The binder covered a stretch of the ATP synthase epsilon chain from Alphaproteobacteria where a glycine-rich strand offered its backbone beside exposed hydrophobic and acidic side chains. All structures and binding effects here were computed, and none was tested experimentally.

The target: MTKIRLEIISPEKTLANLEVTMAVLPGEGGEFGVLFGHENYITTITPGVINVYQDEAITEKYIVSAGTVKVTSELCTVIIDEAVSADKINFEQFESRLAETIREMEKESSEIVKDELKDEIKYLEEALKFRV

The starting binder, 76 residues long: MSLVEEVYEEMKKYDDIEDIKEAAIKLVAKKGKDYPGIIFQIYREGDELYFILYVDGIYIFIVRDGKVEKLEIKER

Structure prediction before any mutation:
């Protein structure tokens, strides 16, 4: 078996379910890449981009919120609150949402809630980098 | 040539840190499917990049000032 199955799951829906040569994910300490055949492990991701490879070509890009990744020999499951395919971003909505989220963070006194809002800001900023 | 040596030789073809990173990633995508259980990790520290390849051992490729150094870590 030369491919690993990538599942990207949010509470509302499954965003991706495909066999890939390799996935590169935004880990806490930096990017990490997974291919088939590794022993099981669980780690976290930060807001950023998942690049899907078929052979040496990137064929899909997903912008993801922070979350958890479980890797088995044949399956990579990404569990996140939100994601968007790079080719489906509504830039105007994301810009408006970014501005609102920044305002919300500026009013917030809870450091825990502020940290959650910072993650959302990073997710939105990562998505907005794709504007042409 | 082993995967590790191929990655090292491919990385040495470039002198820009982002090009070196992309070269390593693409080579692993191309060749890594022949080696079950590969994972890699990328860390940055200041102006340096560390490409860590887990294959039949742990190999660290240190990118510093446009040059690539390869280290192998043996488990005991």
């Amino acid at each position: 078996m030369t491919k690993i199955r990538l599942e990207i799951i949010s509470p509302e829906k499954t965003l991706a379910n495909l066999e890939v040569t390799m996935a590169v994910l935004p880990g806490e300490g930096g990017e990490f890449g997974v291919l088939f055949g590794h022993e099981n492990y669980i780690t976290t991701i930060t807001p950023g981009v998942i690049n899907v490879y078929q052979d040496e070509a990137i064929t899909e890009k997903y912008i993801v919120s922070a979350g958890t990744v479980k890797v088995t020999s044949e399956l990579c499951t990404v569990i996140i609150d939100e994601a968007v395919s790079a080719d489906k971003i509504n830039f105007e909505q994301f810009e408006s949402r970014l501005a609102e989220t920044i305002r919300e963070m500026e009013k917030e006194s809870s450091e825990i809630v502020k940290d959650e809002l910072k993650d959302e800001i990073k997710y939105l900023e990562e998505a907005l980098k794709f504007r042409v | 040539m082993s995967l590790v040596e191929e990655v090292y030789e491919e990385m040495k073809k470039y002198d820009d840190i982002e090009d070196i990173k992309e070269a390593a990633i693409k080579l692993v995508a191309k060749k890594g499917k022949d080696y079950p259980g590969i994972i890699f990790q990328i860390y940055r520290e200041g102006d340096e990049l560390y490409f860590i390849l887990y294959v039949d051992g742990i190999y660290i490729f240190i990118v510093r000032d446009g040059k690539v150094e390869k280290l192998e870590i043996k488990e005991r």

The binder's first strand paired with target E31 and G33, the loop before it met target L35 and F36, and its second helix lay over target M22 and Y53.

Trial 1 was K33->A/I39->V/F40->K/I42->V. Binder K33 had formed a salt bridge with target D55, I39 had touched target V34, H38 and Y41, F40 target M22 and G33, and I42 target E31. The predicted consequence was much worse binding. No reliable pose emerged, perhaps because a salt bridge was removed while a charge entered a hydrophobic site.

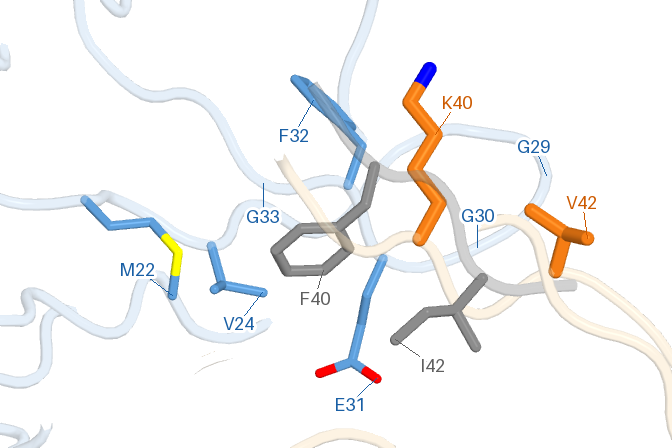
F40->K/I42->V overlaid on the earlier pose near target M22, E31 and G33, with old side chains gray, new ones orange and target residues blue. Only one of the repeated predictions is pictured each time, with dashes for its possible hydrogen bonds; the description keeps to bonds found in a majority of the models.

Trial 2 modified the starting binder through A29->P/G37->A/I38->E/Y43->F. Binder A29 had touched target M22 and Y53, G37 had hydrogen-bonded to the backbone of target F36, and I38 and Y43 had met target L35 and G29, respectively. Predicted affinity fell sharply. The complex could not be placed confidently; proline in a helix and glutamate against leucine were both suspects.

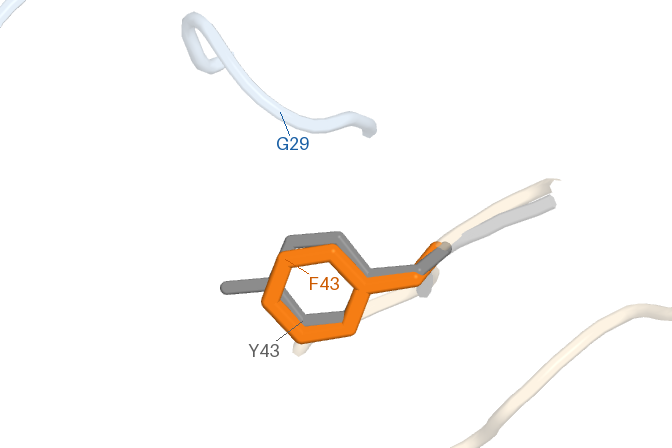
Y43->F overlaid on the earlier pose beside target G29.

Trial 3 brought I38->V/I39->M, where binder I38 had rested on target L35 and I39 on target V34, H38 and Y41. The pair rendered the binder more potent in the prediction and became the running best. V38 kept its contact, M39 traded target V34 for F32, and binder F40 gained target V24. Flexible methionine may have fitted better among the aromatic rings, though neither swap was tried alone.

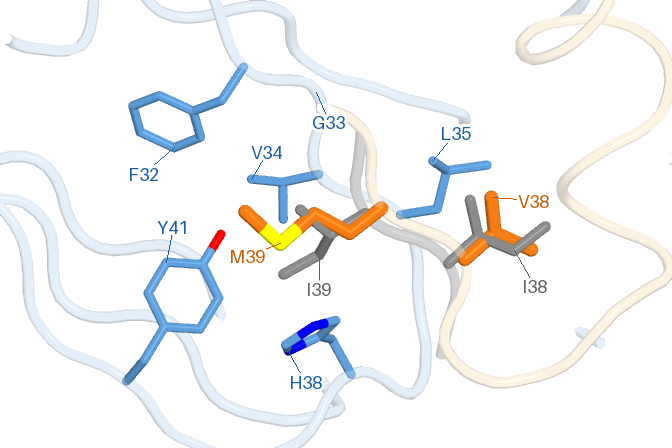
I38->V/I39->M with target F32, L35, H38 and Y41.

Trial 4 was I17->V/Q41->P/Y43->N/V55->N. Binder Q41 had grazed target E31 and F32, and Y43 target G29; the other two had no stable contact. The change greatly decreased predicted affinity. P41 and N43 remained peripheral, but binder M39 lost target F32. Proline, lacking a backbone NH, probably disturbed the pairing strand.

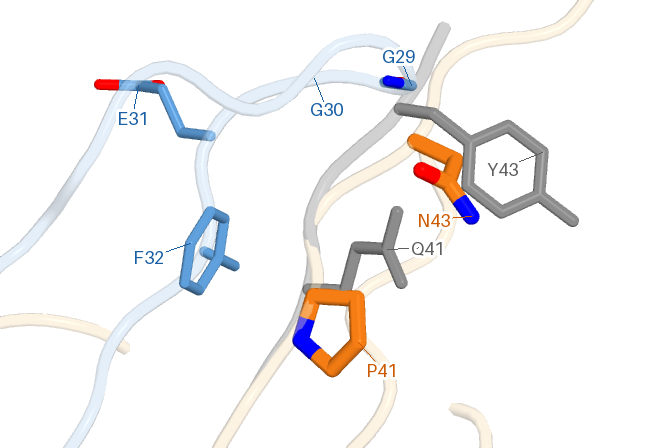
Q41->P/Y43->N beside target G29, G30, E31 and F32.

Trial 5 tried A29->S/P36->L/F40->I/Y43->F. Binder A29 had touched target M22 and Y53, P36 and Y43 had brushed target F36 and G29, and F40 had spanned target M22, V24, F32 and G33. These swaps seemed to leave modelled affinity lower. S29, L36 and F43 all added contacts, but I40 missed target V24 and F32, and binder G37 lost its backbone bond. Those losses may have outweighed the gains.

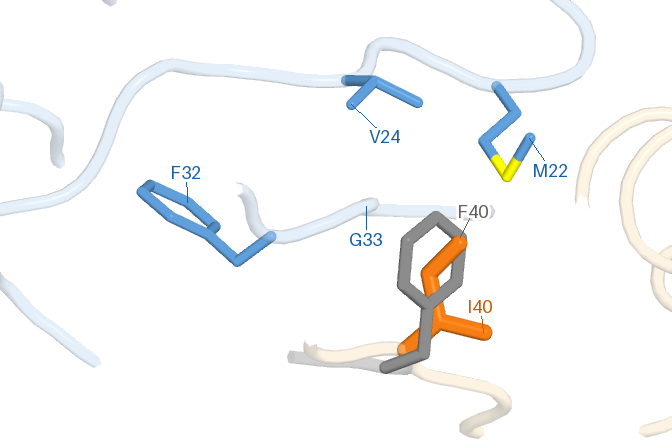
F40->I with target M22, V24, F32 and G33.

Trial 6 was E6->L/P36->G/Y43->Q/V63->I. Binder P36 and Y43 had only skimmed target F36 and G29, and the others made no lasting contact. Here predicted binding improved, giving a new running best. The contacts did not explain why: G36 and Q43 stayed marginal, while binder K33 lost target T21 and F40 lost target V24.

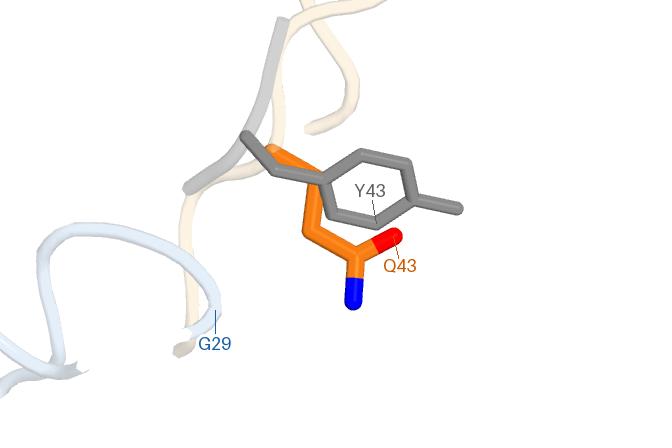
Y43->Q beside target G29.

Trial 7 altered the second helix through I25->V/A29->P. Both binder residues had leaned on target Y53, and A29 also on target M22. Computed affinity dropped steeply. V25 held its contact, while P29 exchanged target Y53 for T21 and D55. Both replacements suit helices less well, which may have unsettled this one.

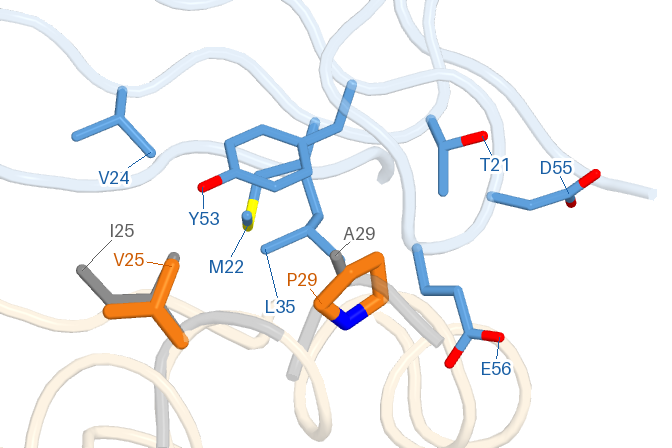
I25->V/A29->P near target T21, M22, Y53 and D55.

Trial 8 combined V28->L/A29->E/G32->V/G37->D. Binder V28 had touched target M22 and L35, A29 target M22 and Y53, and G32 just reached target L35, while G37 bonded to target F36. The set made the binder far less potent in the model. No convincing pose remained; four larger side chains, two of them acidic, probably crowded a close-fitting surface.

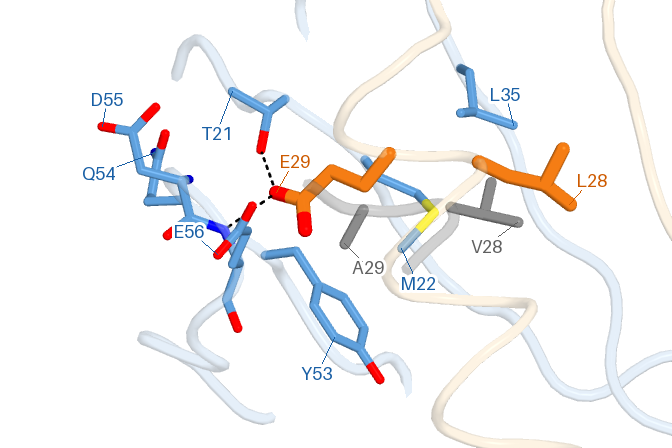
V28->L/A29->E near target M22, L35, Y53 and D55.

Trial 9 was I25->V/G32->E/G37->W/Y54->H. Binder I25 had met target Y53, G37 had bonded to target F36, and G32 and Y54 had grazed target L35 and H38. The change cut predicted affinity heavily. The pose was again uncertain, possibly because neither glycine site could accommodate a large side chain.

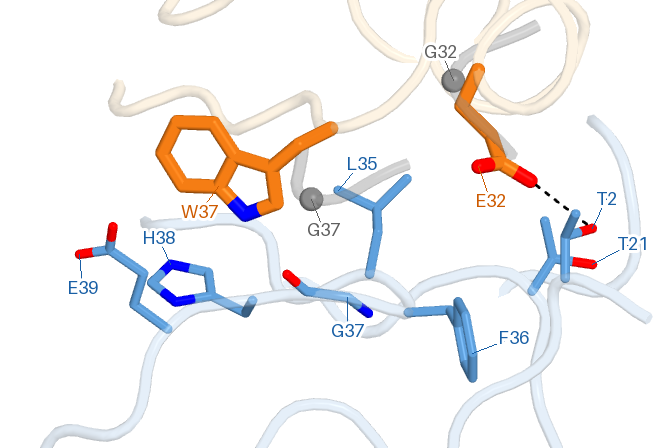
G32->E/G37->W near target L35, F36, G37 and H38.

Trial 10 tried G36->W/F40->H. Binder G36 had brushed target F36, and F40 had lain against target M22 and G33. Expected affinity came out much lower. W36 added packing and a hydrogen bond to target G37, and H40 kept the old contacts, but binder K21 lost its salt bridge to target E31, and V28 left target M22 and L35. The helix may have been displaced, and polar histidine probably suited the hydrophobic patch poorly.

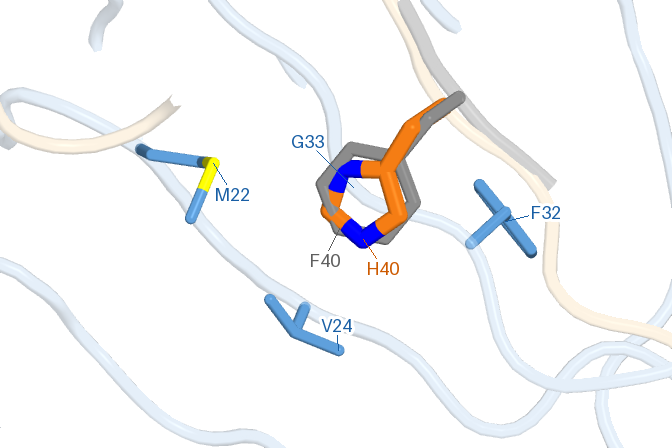
F40->H with target M22, V24, F32 and G33.

Trial 11 was L27->A/V38->T/G57->K/K70->L. Of these binder residues, only V38 had steadily touched the target, at L35. The modelled result was better binding, and this became the running best. T38, shaped much like valine, kept that contact. Binder K33, F40 and I42 picked up target T21, V24 and G30, respectively, although A29 lost target M22. The binder may have settled more snugly, but no single swap could be credited.

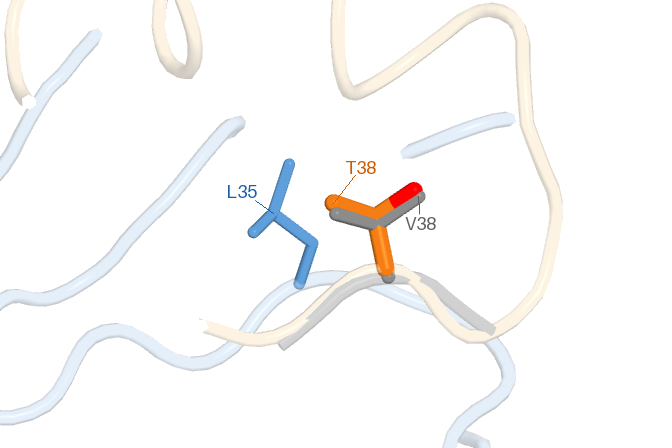
V38->T against target L35.

Trial 12 modified the binder through G37->W/T38->F/Q43->Y/R44->Y. Binder G37 and R44 had made backbone bonds to target F36 and G29, and R44 also a salt bridge to target E31; T38 and Q43 had touched target L35 and G29. Predicted affinity fell a long way. W37 reached target G37, H38 and E39, and F38 stayed on target L35, but both backbone bonds and the salt bridge vanished. Added bulk apparently could not replace them.

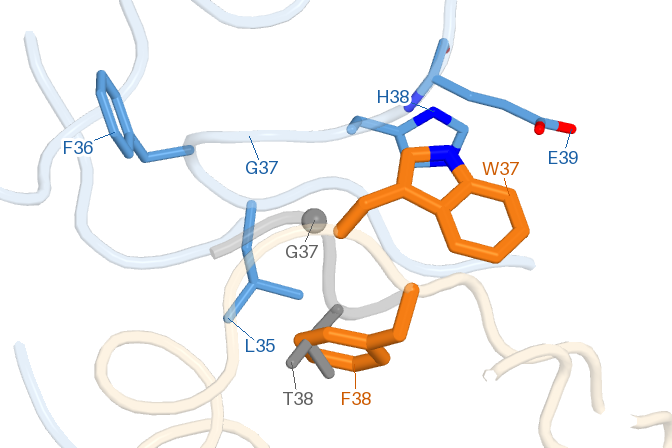
G37->W/T38->F with target L35, F36, G37, H38 and E39.

Trial 13 brought A29->F/M39->E/I42->V/Q43->G. Binder A29 had touched target Y53, M39 target F32, H38 and Y41, I42 target G30 and E31, and Q43 target G29. The swaps rendered the binder much less potent by prediction. No dependable pose was found. Crowding at binder position 29, a charge among aromatic rings and a loosened strand were all plausible causes.

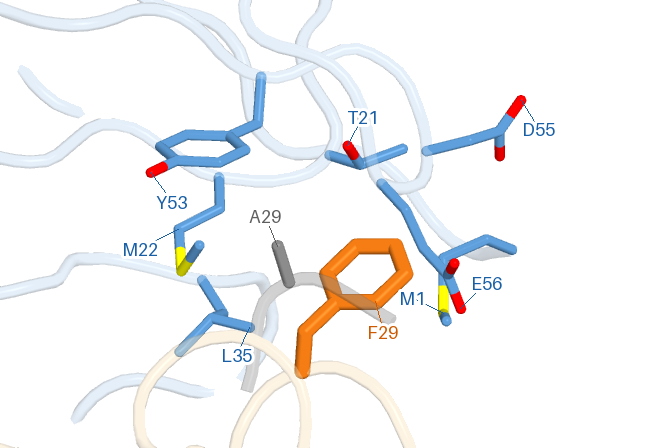
A29->F near target M22, Y53 and D55.

Trial 14 was K30->P/M39->V. Binder K30 had rested on target E56, and M39 on target F32, H38 and Y41. The change strongly decreased computed affinity. P30 kept its neighbor, but V39 left the aromatic group for target G33 and L35, and binder V28 and K33 lost packing. Despite new hydrogen bonds, valine was probably too short, and proline may have distorted the helix.

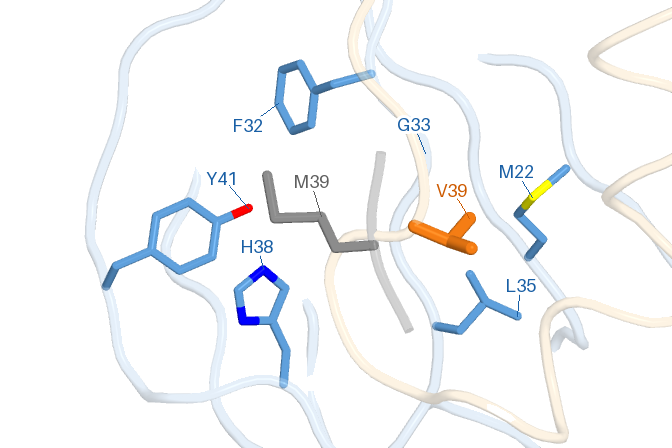
M39->V with target F32, G33, L35, H38 and Y41.

Trial 15 tried K21->H/K33->R/G36->S/R44->E. Binder K21 and R44 had both formed salt bridges with target E31, K33 had one with target D55, and G36 had skimmed target F36 and G37. This appeared to leave predicted affinity lower. R33 retained its bridge and S36 stayed marginal, but H21 offered target E31 only a hydrogen bond, and E44 lost contact. Removing positive charge around that glutamate was the likely cost.

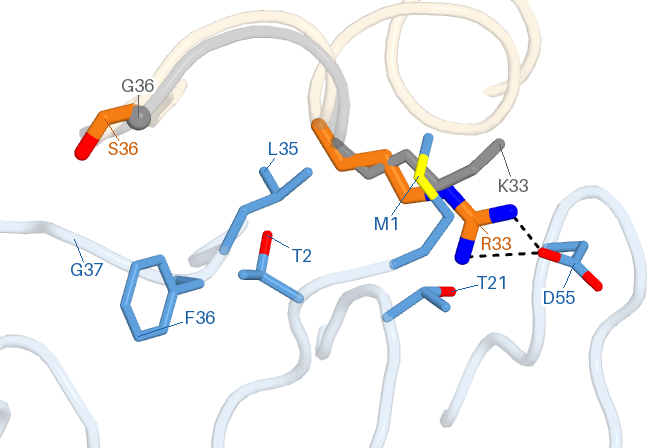
K33->R/G36->S near target T21, F36, G37 and D55.

Trial 16 was A29->D/F40->M/Q41->K/R44->N. Binder A29 had touched target Y53, F40 target M22, V24, F32 and G33, Q41 target F32, and R44 target G29 and E31. Modelled binding worsened greatly. The binder shifted, with K41 meeting target D81 and the other three making no stable contact. Losing aromatic and charged anchors together probably released the original pose.

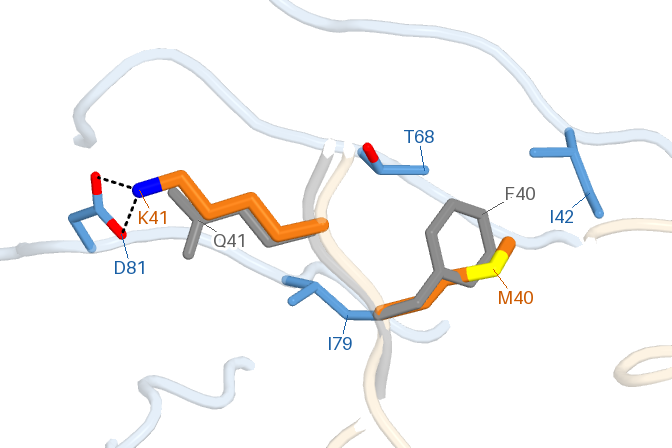
F40->M/Q41->K with target I42, T68, I79 and D81, the old binder overlaid on the variant's pose.

The best design overall came from trial 11 and carried the swaps of trials 3, 6 and 11. It had a confidently modelled interface and was predicted to bind far better than the start.

Its sequence: MSLVELVYEEMKKYDDIEDIKEAAIKAVAKKGKDYGGTMFQIQREGDELYFILYVDKIYIFIIRDGKVELLEIKER

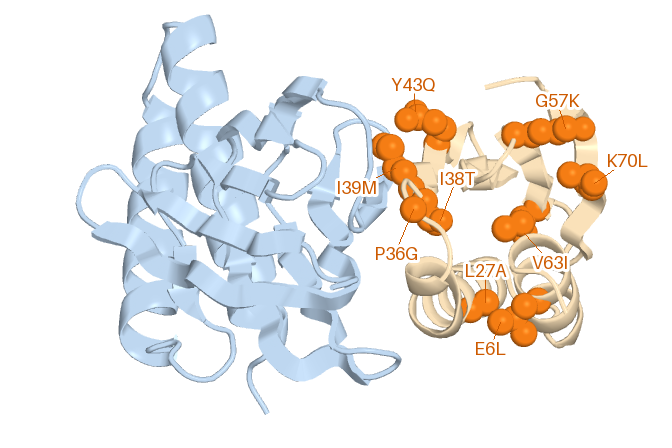
The final complex, target pale blue and binder pale orange, with side chains that differ from the start as orange spheres.

Since swaps always came in groups, the lessons for single positions remained inferences. The predictions favored a binder whose backbone paired with target G29, E31, G33 and F36 through binder positions 44, 42, 40 and 37. They favored phenylalanine at binder 40 over target M22, V24 and F32, and a long hydrophobic methionine at binder 39 among target F32, H38 and Y41. Binder 38 suited a compact valine or threonine against target L35, while binder I25, V28 and a small A29 covered target M22 and Y53. Positive side chains belonged at binder 21 and 44 for target E31, and at binder 33 for target D55.

The predictions disfavored proline in the contacting helix or strand, replacing the glycines at binder 32 and 37, charges in the hydrophobic sites, and extra contacts gained at the expense of these anchors.